# Nanobody variants against a dinitrogenase iron-molybdenum cofactor biosynthesis protein

The surface covered by this nanobody consisted of short strands, parts of helices and several acidic loops. It belonged to the dinitrogenase iron-molybdenum cofactor biosynthesis protein of Acidaminococcus fermentans.

Target sequence: MKLAVTYDPKNGEIFQHFGRTEYFKVYDLADGKVQKAEVCSTQGQGHGALVGVLRQLGAEAVICGGIGGGAQEGLKKAGIAFYGGCSGQADQAVEDFLADKLQYQEDIQCDHHGEHHHGECHH

Starting nanobody: EVQLVESGGGLVQPGGSLRLSCAASGFTFRYFEMSWVRQAPGKGLEWIGRIRRRGKTDYNPSLESLVTISRDNSKNTLYLQMNSLRAEDTATYYCARLFGSSGSGFDPDSFYWGQGTTVTVSS

In silico complex, binder last:
């Protein structure tokens, strides 16, 4: 099974804006563990094209931060599960996923507050 | 394509027991949490419970004493055991796979659904 994470290669963290991610880190899961992982470029594609990138990568799920309604709809249509509102190290989030401990936001909306007020959903 | 096919419904007397099955295909079953949901005639959807990837279950508290969810990852099959059935348990029972946030304000559009199997509890 392939699990993708929106990824910042400079710090190994989950990239917070799904529609703007320049990379996915793709984890091959088998036997309840990570077999390998690969950082994949989105090649500057954005927003609606990112669901197509995930499909082409063979991802069945994606861990991300903020995600707009259009991307959520595209993922639903593609049969790709998403776990939004995640932060921190990508490798740790995948280990938490495998352990059934991943904390994700139950109600992903564009009206998230806090210090990141850039503010509109881009999707 | 994600497919979920429920079976095992039928007529049962009050106090009886029934086990429902859900055959899953088109995804790597063992890496997804699965849910059961029911709809009584003329009523809204009622979440029954879920089973996580490693087998931990969470139940609707009002149904917890009546139901047991299990899974067989080698057969790609989800089960619902129901005991001590009452007339109010008459419903269509659906197998569902989450592909987004869950738990907060049940959203039918966040799941892949089966066609349902009907259980009638009647004397």
């Amino acid at each position: 099974m392939k699990l993708a994470v929106t990824y910042d290669p400079k710090n190994g963290e989950i990239f917070q804006h799904f529609g703007r991610t320049e990379y996915f880190k793709v984890y091959d899961l088998a036997d309840g563990k990570v077999q390998k992982a690969e950082v994949c470029s989105t090649q500057g594609q954005g927003h609606g094209a990112l669901v197509g990138v995930l499909r082409q990568l063979g991802a069945e799920a994606v861990i991300c931060g903020g995600i707009g309604g259009g991307a959520q709809e595209g993922l639903k249509k593609a049969g790709i599960a998403f776990y939004g509102g995640c932060s921190g190290q990508a490798d740790q989030a995948v280990e938490d996923f495998l352990a059934d401990k991943l904390q994700y936001q139950e109600d992903i909306q564009c009206d998230h507050h806090g210090e990141h007020h850039h503010g509109e959903c881009h999707h | 394509e994600v497919q979920l096919v429920e079976s095992g419904g039928g007529l049962v007397q009050p106090g009886g027991s029934l086990r429902l099955s859900c055959a899953a295909s088109g995804f790597t079953f063992r890496y997804f949490e699965m849910s059961w949901v029911r709809q009584a005639p003329g009523k809204g959807l009622e979440w029954i419970g879920r089973i996580r990837r490693r087998g931990k279950t969470d139940y609707n508290p009002s149904l917890e004493s009546l139901v047991t969810i299990s899974r067989d990852n080698s057969k790609n099959t989800l089960y619902l055991q129901m005991n001590s059935l009452r007339a109010e348990d008459t419903a269509t029972y659906y197998c569902a796979r989450l592909f987004g946030s869950s738990g907060s304000g049940f959203d039918p559009d966040s799941f892949y659904w089966g066609q349902g199997t009907t259980v009638t509890v009647s004397s």

All structures and binding effects here were computed, and none was measured experimentally. Numbering is sequential along each chain, without an antibody scheme. Every swap was made in the binder, and each step was built on and compared with the best design so far.

## Step 1: F27N and R53Y

F27 in CDR1 only grazed target E60. R53 in CDR2 hydrogen-bonded to the backbone of target F97 and formed a salt bridge with target D100. The pair ranked far worse. No reliable pose emerged, leaving the cause unclear.

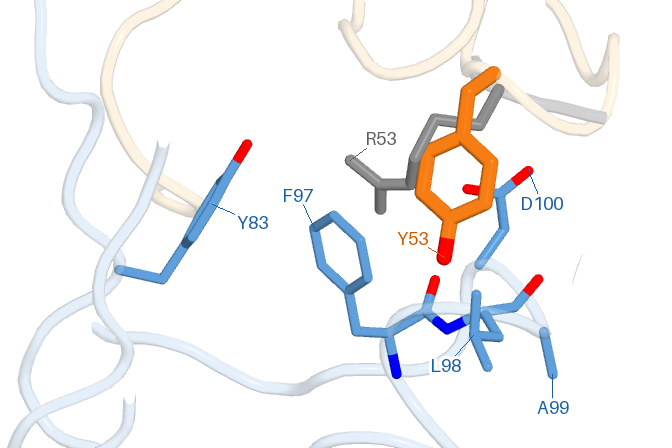
R53Y overlaid on the earlier pose near target F97 and D100, with the old side chain gray, the new one orange and target residues blue. These views use one predicted model apiece and draw its polar contacts as dashes; a bond that most other predictions lack is treated as absent in the text.

## Step 2: F32K and R53Y

R53Y was now paired with a swap at F32, whose ring lay against target M1, E60 and A81. Predicted binding was much weaker, and the binder could not be placed reliably. Losing both a nonpolar contact and a salt bridge may have been responsible.

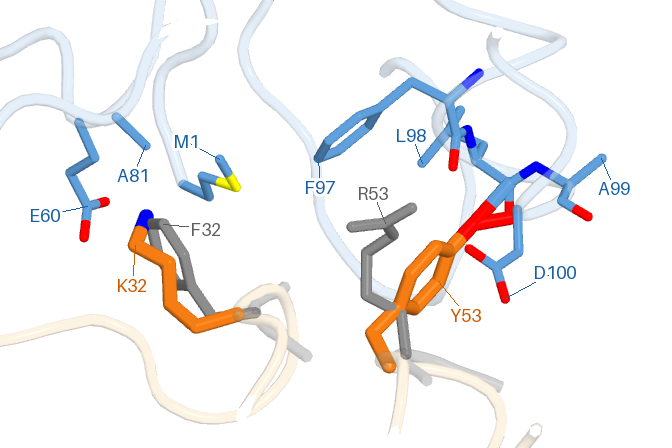
F32K and R53Y with target M1, E60, A81, F97 and D100.

## Step 3: R53H

Histidine replaced the arginine facing target F97 and D100. The variant underperformed in silico. H53 kept the backbone bond to target F97 but offered target D100 a hydrogen bond in place of the salt bridge, suggesting that the positive charge mattered.

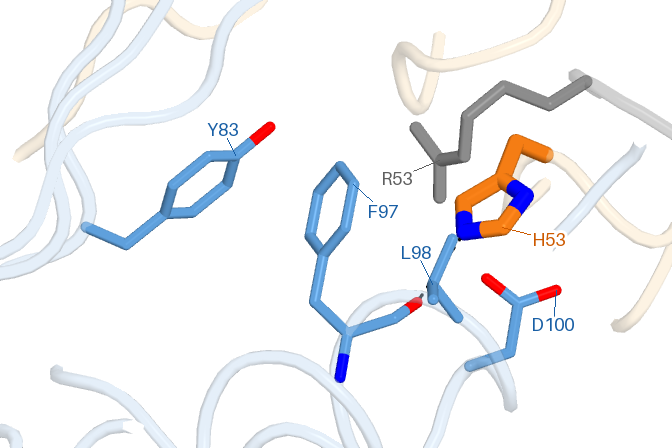
R53H beside target F97, L98 and D100.

## Step 4: G100I and Y112T

In CDR3, G100 brushed target F82 and Y104, while Y112 hydrogen-bonded to the backbone of target K76 and G79. These swaps were predicted to destabilize the complex. I100 added no firm contact, and T112 had no lasting one, probably because threonine was too short.

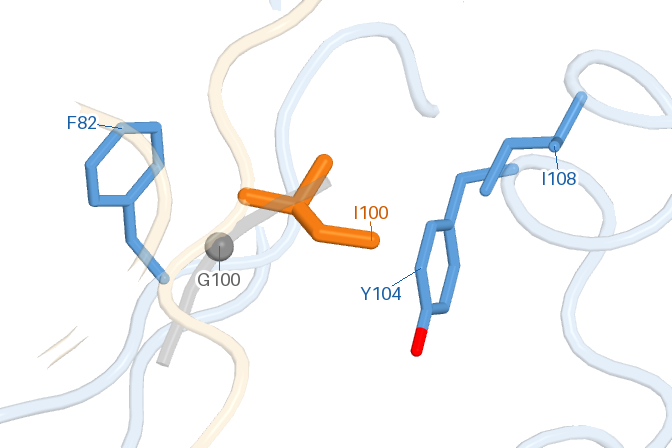
G100I near target F82, Y104 and I108.

## Step 5: Y31P and G100L

Y31 rested on target M1 and L29 and hydrogen-bonded to the target backbone from A30 to G32; G100 made only glancing contact. The variant ranked far worse and lacked a dependable pose. Proline removed the ring and hydroxyl, and either swap could have strained its loop.

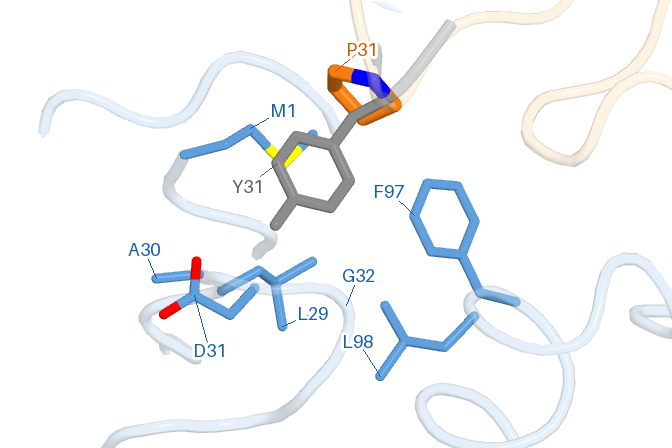
Y31P overlaid on the earlier pose, with target M1 and L29 to G32.

## Step 6: F32R and E33I

F32 covered target M1, E60 and A81, and its neighbor E33 skimmed target Y104. Together the swaps underperformed badly in silico. No trustworthy pose resulted, though a charge at position 32 may have suited the partly nonpolar patch poorly.

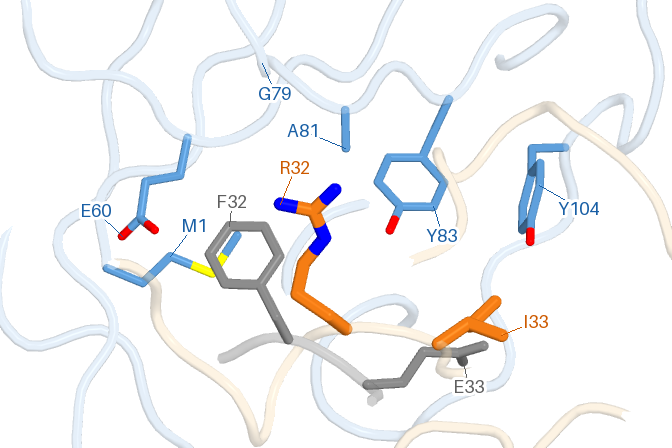
F32R and E33I with target M1, E60, A81 and Y104.

## Step 7: Y31W and F99L

Y31 bonded to the loop around target D31, while F99 touched target K76 and paired backbone to backbone with target F82. The variant was predicted to bind more weakly. In a shifted pose, L99 kept both contacts, whereas W31 still packed but lost the hydrogen bonds. The missing hydroxyl was a plausible cause, though not an isolated one.

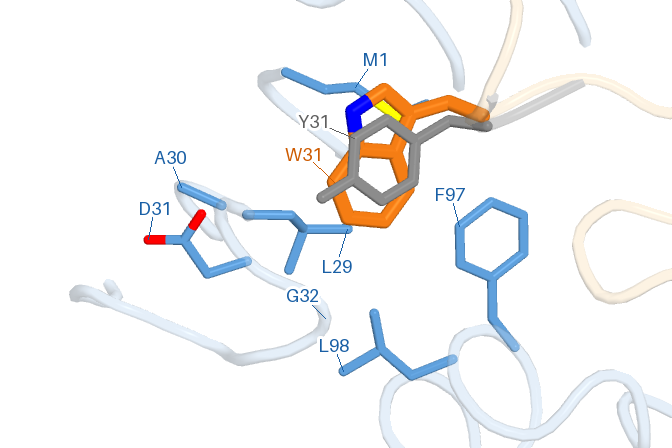
Y31W near target M1 and L29 to G32, with the old binder overlaid on the new pose.

## Step 8: S104G

S104 in CDR3 scarcely reached target E106. Glycine ranked better, and this became the best design so far. The G104 backbone bonded to target D107, binder R50 gained a salt bridge with target E106, and binder S101 paired with the backbone of target F82. Glycine's flexibility probably let the loop settle more closely.

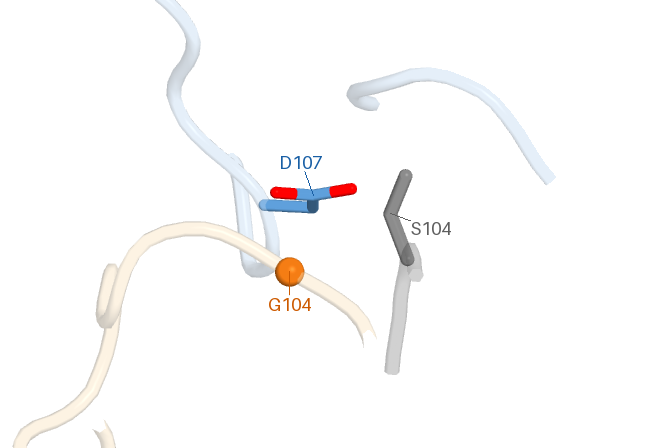
S104G beside target D107, with the old binder overlaid on the new pose.

## Step 9: R54G and S102G

R54 lay against target A99 and D100, and the S102 backbone bonded to target K76. Removing both side chains was predicted to destabilize the complex. The pose moved: G102 paired with the backbone of target E106, but G54 hardly met target D100, and binder R52 no longer leaned on it. A looser CDR2 may have outweighed the new bond.

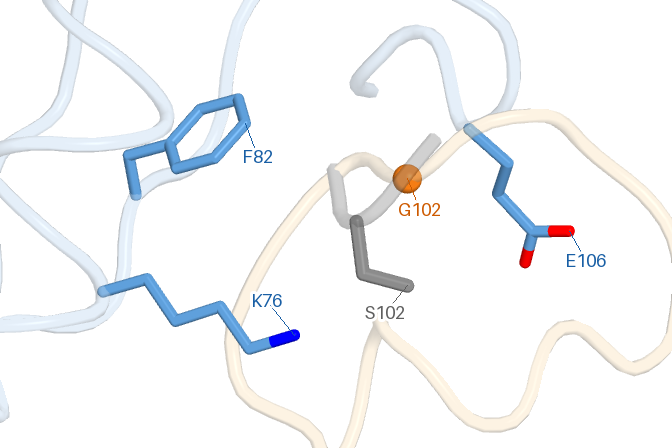
S102G with target K76, F82 and E106.

## Step 10: S102G

S102, bonded to target K76, was next swapped alone. This too ranked worse. G102 only brushed target Y104 and E106, and binder R50 lost its salt bridge. In this background, serine seemed to help position the loop.

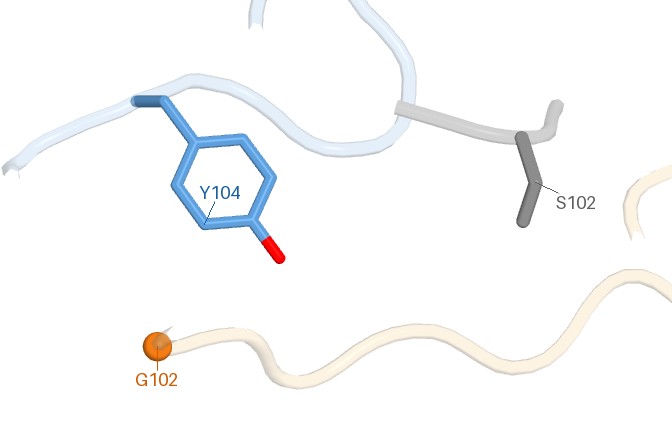
S102G near target Y104, with the old binder overlaid on the new pose.

## Step 11: R54G and F99D

R54 contacted target A99 and D100, and F99 lay against target K76 and G79. The pair was predicted to bind more tightly, and both swaps were carried forward with S104G. D99 now touched target A81, and both positions kept their backbone bonds, to target D100 and F82 respectively. Those bonds may have mattered more than the large side chains, but neither swap could be credited alone.

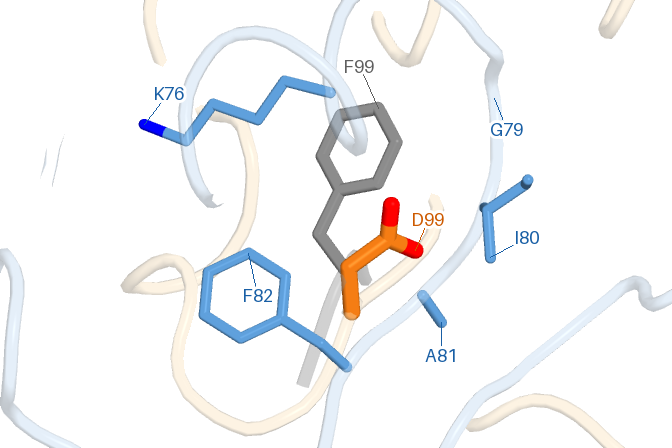
F99D with target K76, G79, A81 and F82.

## Step 12: F111D

The F111 ring leaned on target K76 and K77. Aspartate was predicted to destabilize the complex severely. The pose shifted, and D111 found no steady partner despite the lysines' opposite charge. Their long hydrocarbon stems apparently suited a ring better.

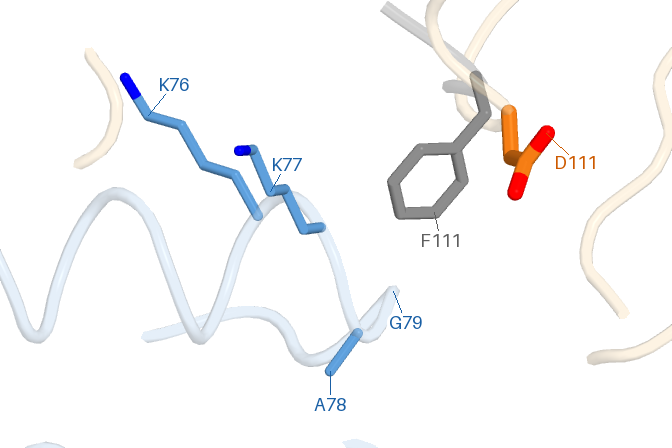
F111D beside target K76 to G79.

## Step 13: Y31L and S101G

Y31 touched target M1, L29 and L98. S101 nestled against target F82 and I108 and bonded to the target backbone at F82, G84 and Q105. The variant ranked far worse, with no credible pose. Stripping hydroxyls from two well-connected positions was a likely reason.

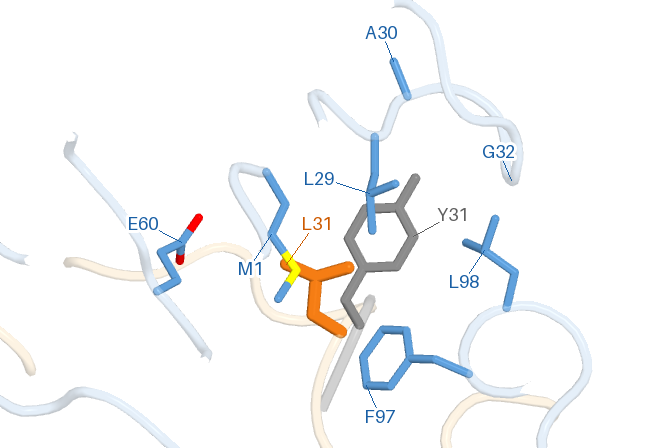
Y31L overlaid on the earlier pose near target M1, L29 and L98.

## Step 14: S101W and S102H

S101 held its backbone bonds to the target, while S102 touched target K76 and F82. The larger residues underperformed in silico. In an altered pose, W101 met target F82, G84 and I108 without those bonds, and H102 met target Q105. Bulk seemed a poor substitute for hydrogen bonding.

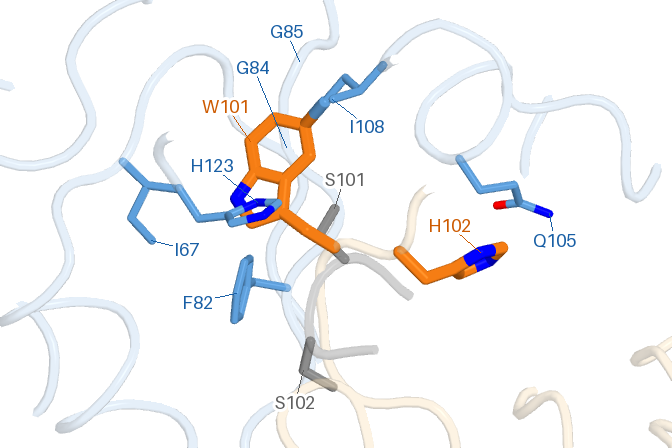
S101W and S102H with target F82, G84, Q105 and I108.

## Step 15: E33D and S102G

E33 sat near the like charge of target D100, and S102 rested on target K76 and F82. This combination outperformed the best design so far in silico and was kept. D33 remained near target D100 and G102 made only light contacts, but binder R52 gained a salt bridge and a hydrogen bond with target D100. The shorter acid may have made room for R52. However, the background had changed since S102G was tried alone, so E33D's contribution was not isolated.

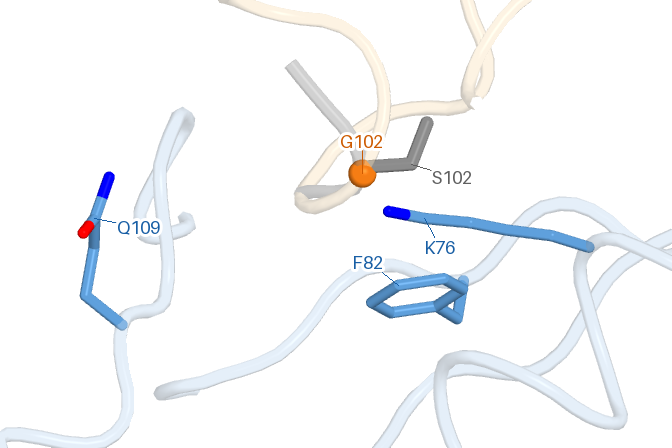
S102G with target K76, F82 and Q109.

## Step 16: S101D

S101 now bonded to the target backbone at F82, G84, Q105 and I108. With aspartate, the binder was predicted to bind much more weakly. The pose changed, D101 lay near target D107, and binder D99 lost its bond to target F82. Charge repulsion probably compounded the lost hydrogen bonds.

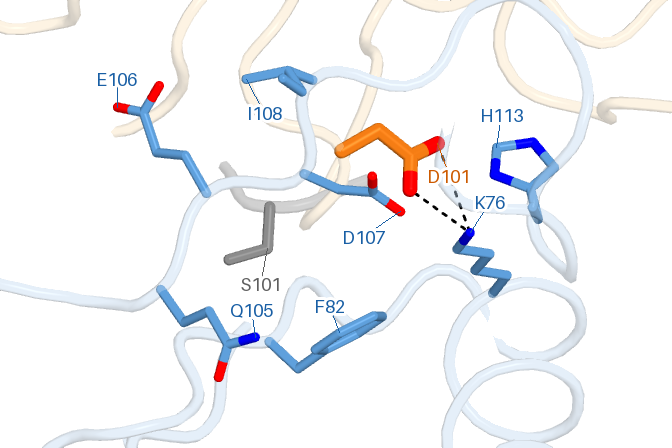
S101D with target F82, Q105, D107 and I108.

## Step 17: T28E and G100Y

T28 touched target M1 and hydrogen-bonded to target E60, while G100 skimmed target F82, Y83, Y104 and E106. The result ranked far worse, and its pose was unresolved. Glutamate may have repelled target E60, or tyrosine may have crowded CDR3.

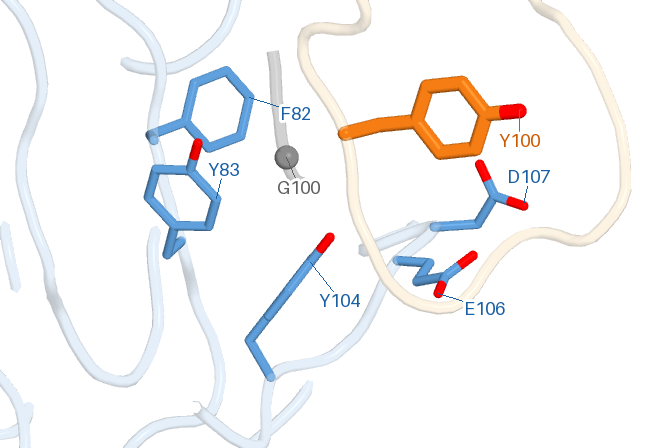
G100Y overlaid on the earlier pose near target F82, Y83, Y104 and E106.

## Step 18: F32K

F32, still against target M1, E60 and A81, was swapped alone. Lysine underperformed heavily in silico. K32 formed a salt bridge with target E60 but gave up the ring's packing, which appeared to be worth much more.

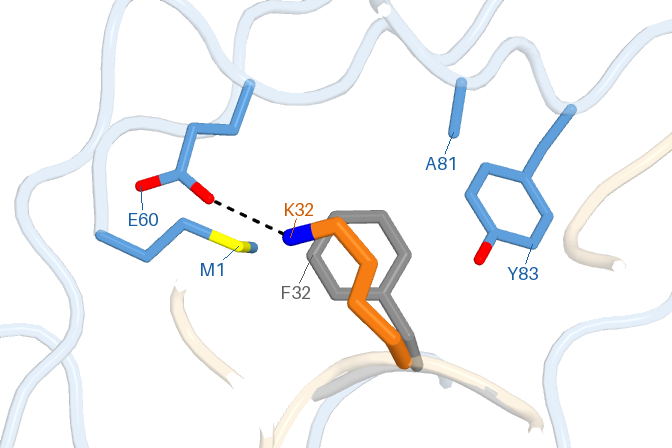
F32K with target M1, E60 and A81.

## The overall best design

The design from step 15, carrying E33D, R54G, F99D, S102G and S104G, ranked far better than the start, and its interface was predicted with confidence.

Final sequence: EVQLVESGGGLVQPGGSLRLSCAASGFTFRYFDMSWVRQAPGKGLEWIGRIRRGGKTDYNPSLESLVTISRDNSKNTLYLQMNSLRAEDTATYYCARLDGSGGGGFDPDSFYWGQGTTVTVSS

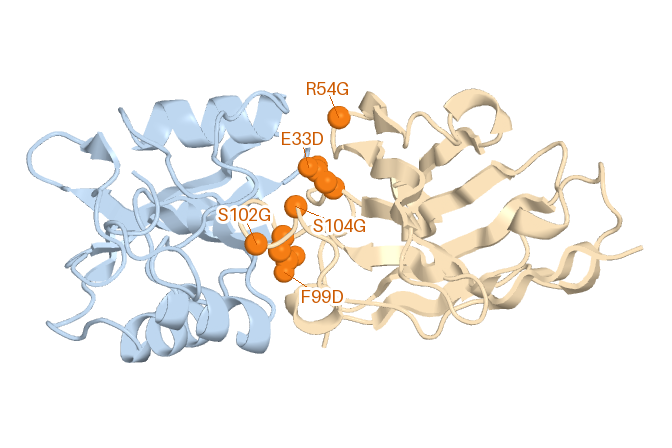
The final complex, with the target pale blue, the binder pale orange and side chains that differ from the start as orange spheres.

## What this target wants from a binder

In CDR1, the predictions favored aromatic rings over target M1: phenylalanine at 32, and tyrosine at 31, whose hydroxyl can also reach the target backbone. Beside them, T28 supplied a small, neutral partner for target E60. The acidic loops suited arginines, with binder R52 and R53 at target D100 and binder R50 at target E106.

In CDR3, the predictions favored hydrogen bonds to the target backbone around F82, made through the backbone at 99 and a small, neutral serine at 101. They also favored glycine at 104 and aromatics at 111 and 112, near target K76. The other retained swaps were supported only as pairs.

Changes to avoid, by these predictions, were a positive charge at binder position 32, an acid at 101 or 111, and loss of R53. Bulk at 100 or 101 and replacement of Y31 also ranked worse, though always alongside other swaps.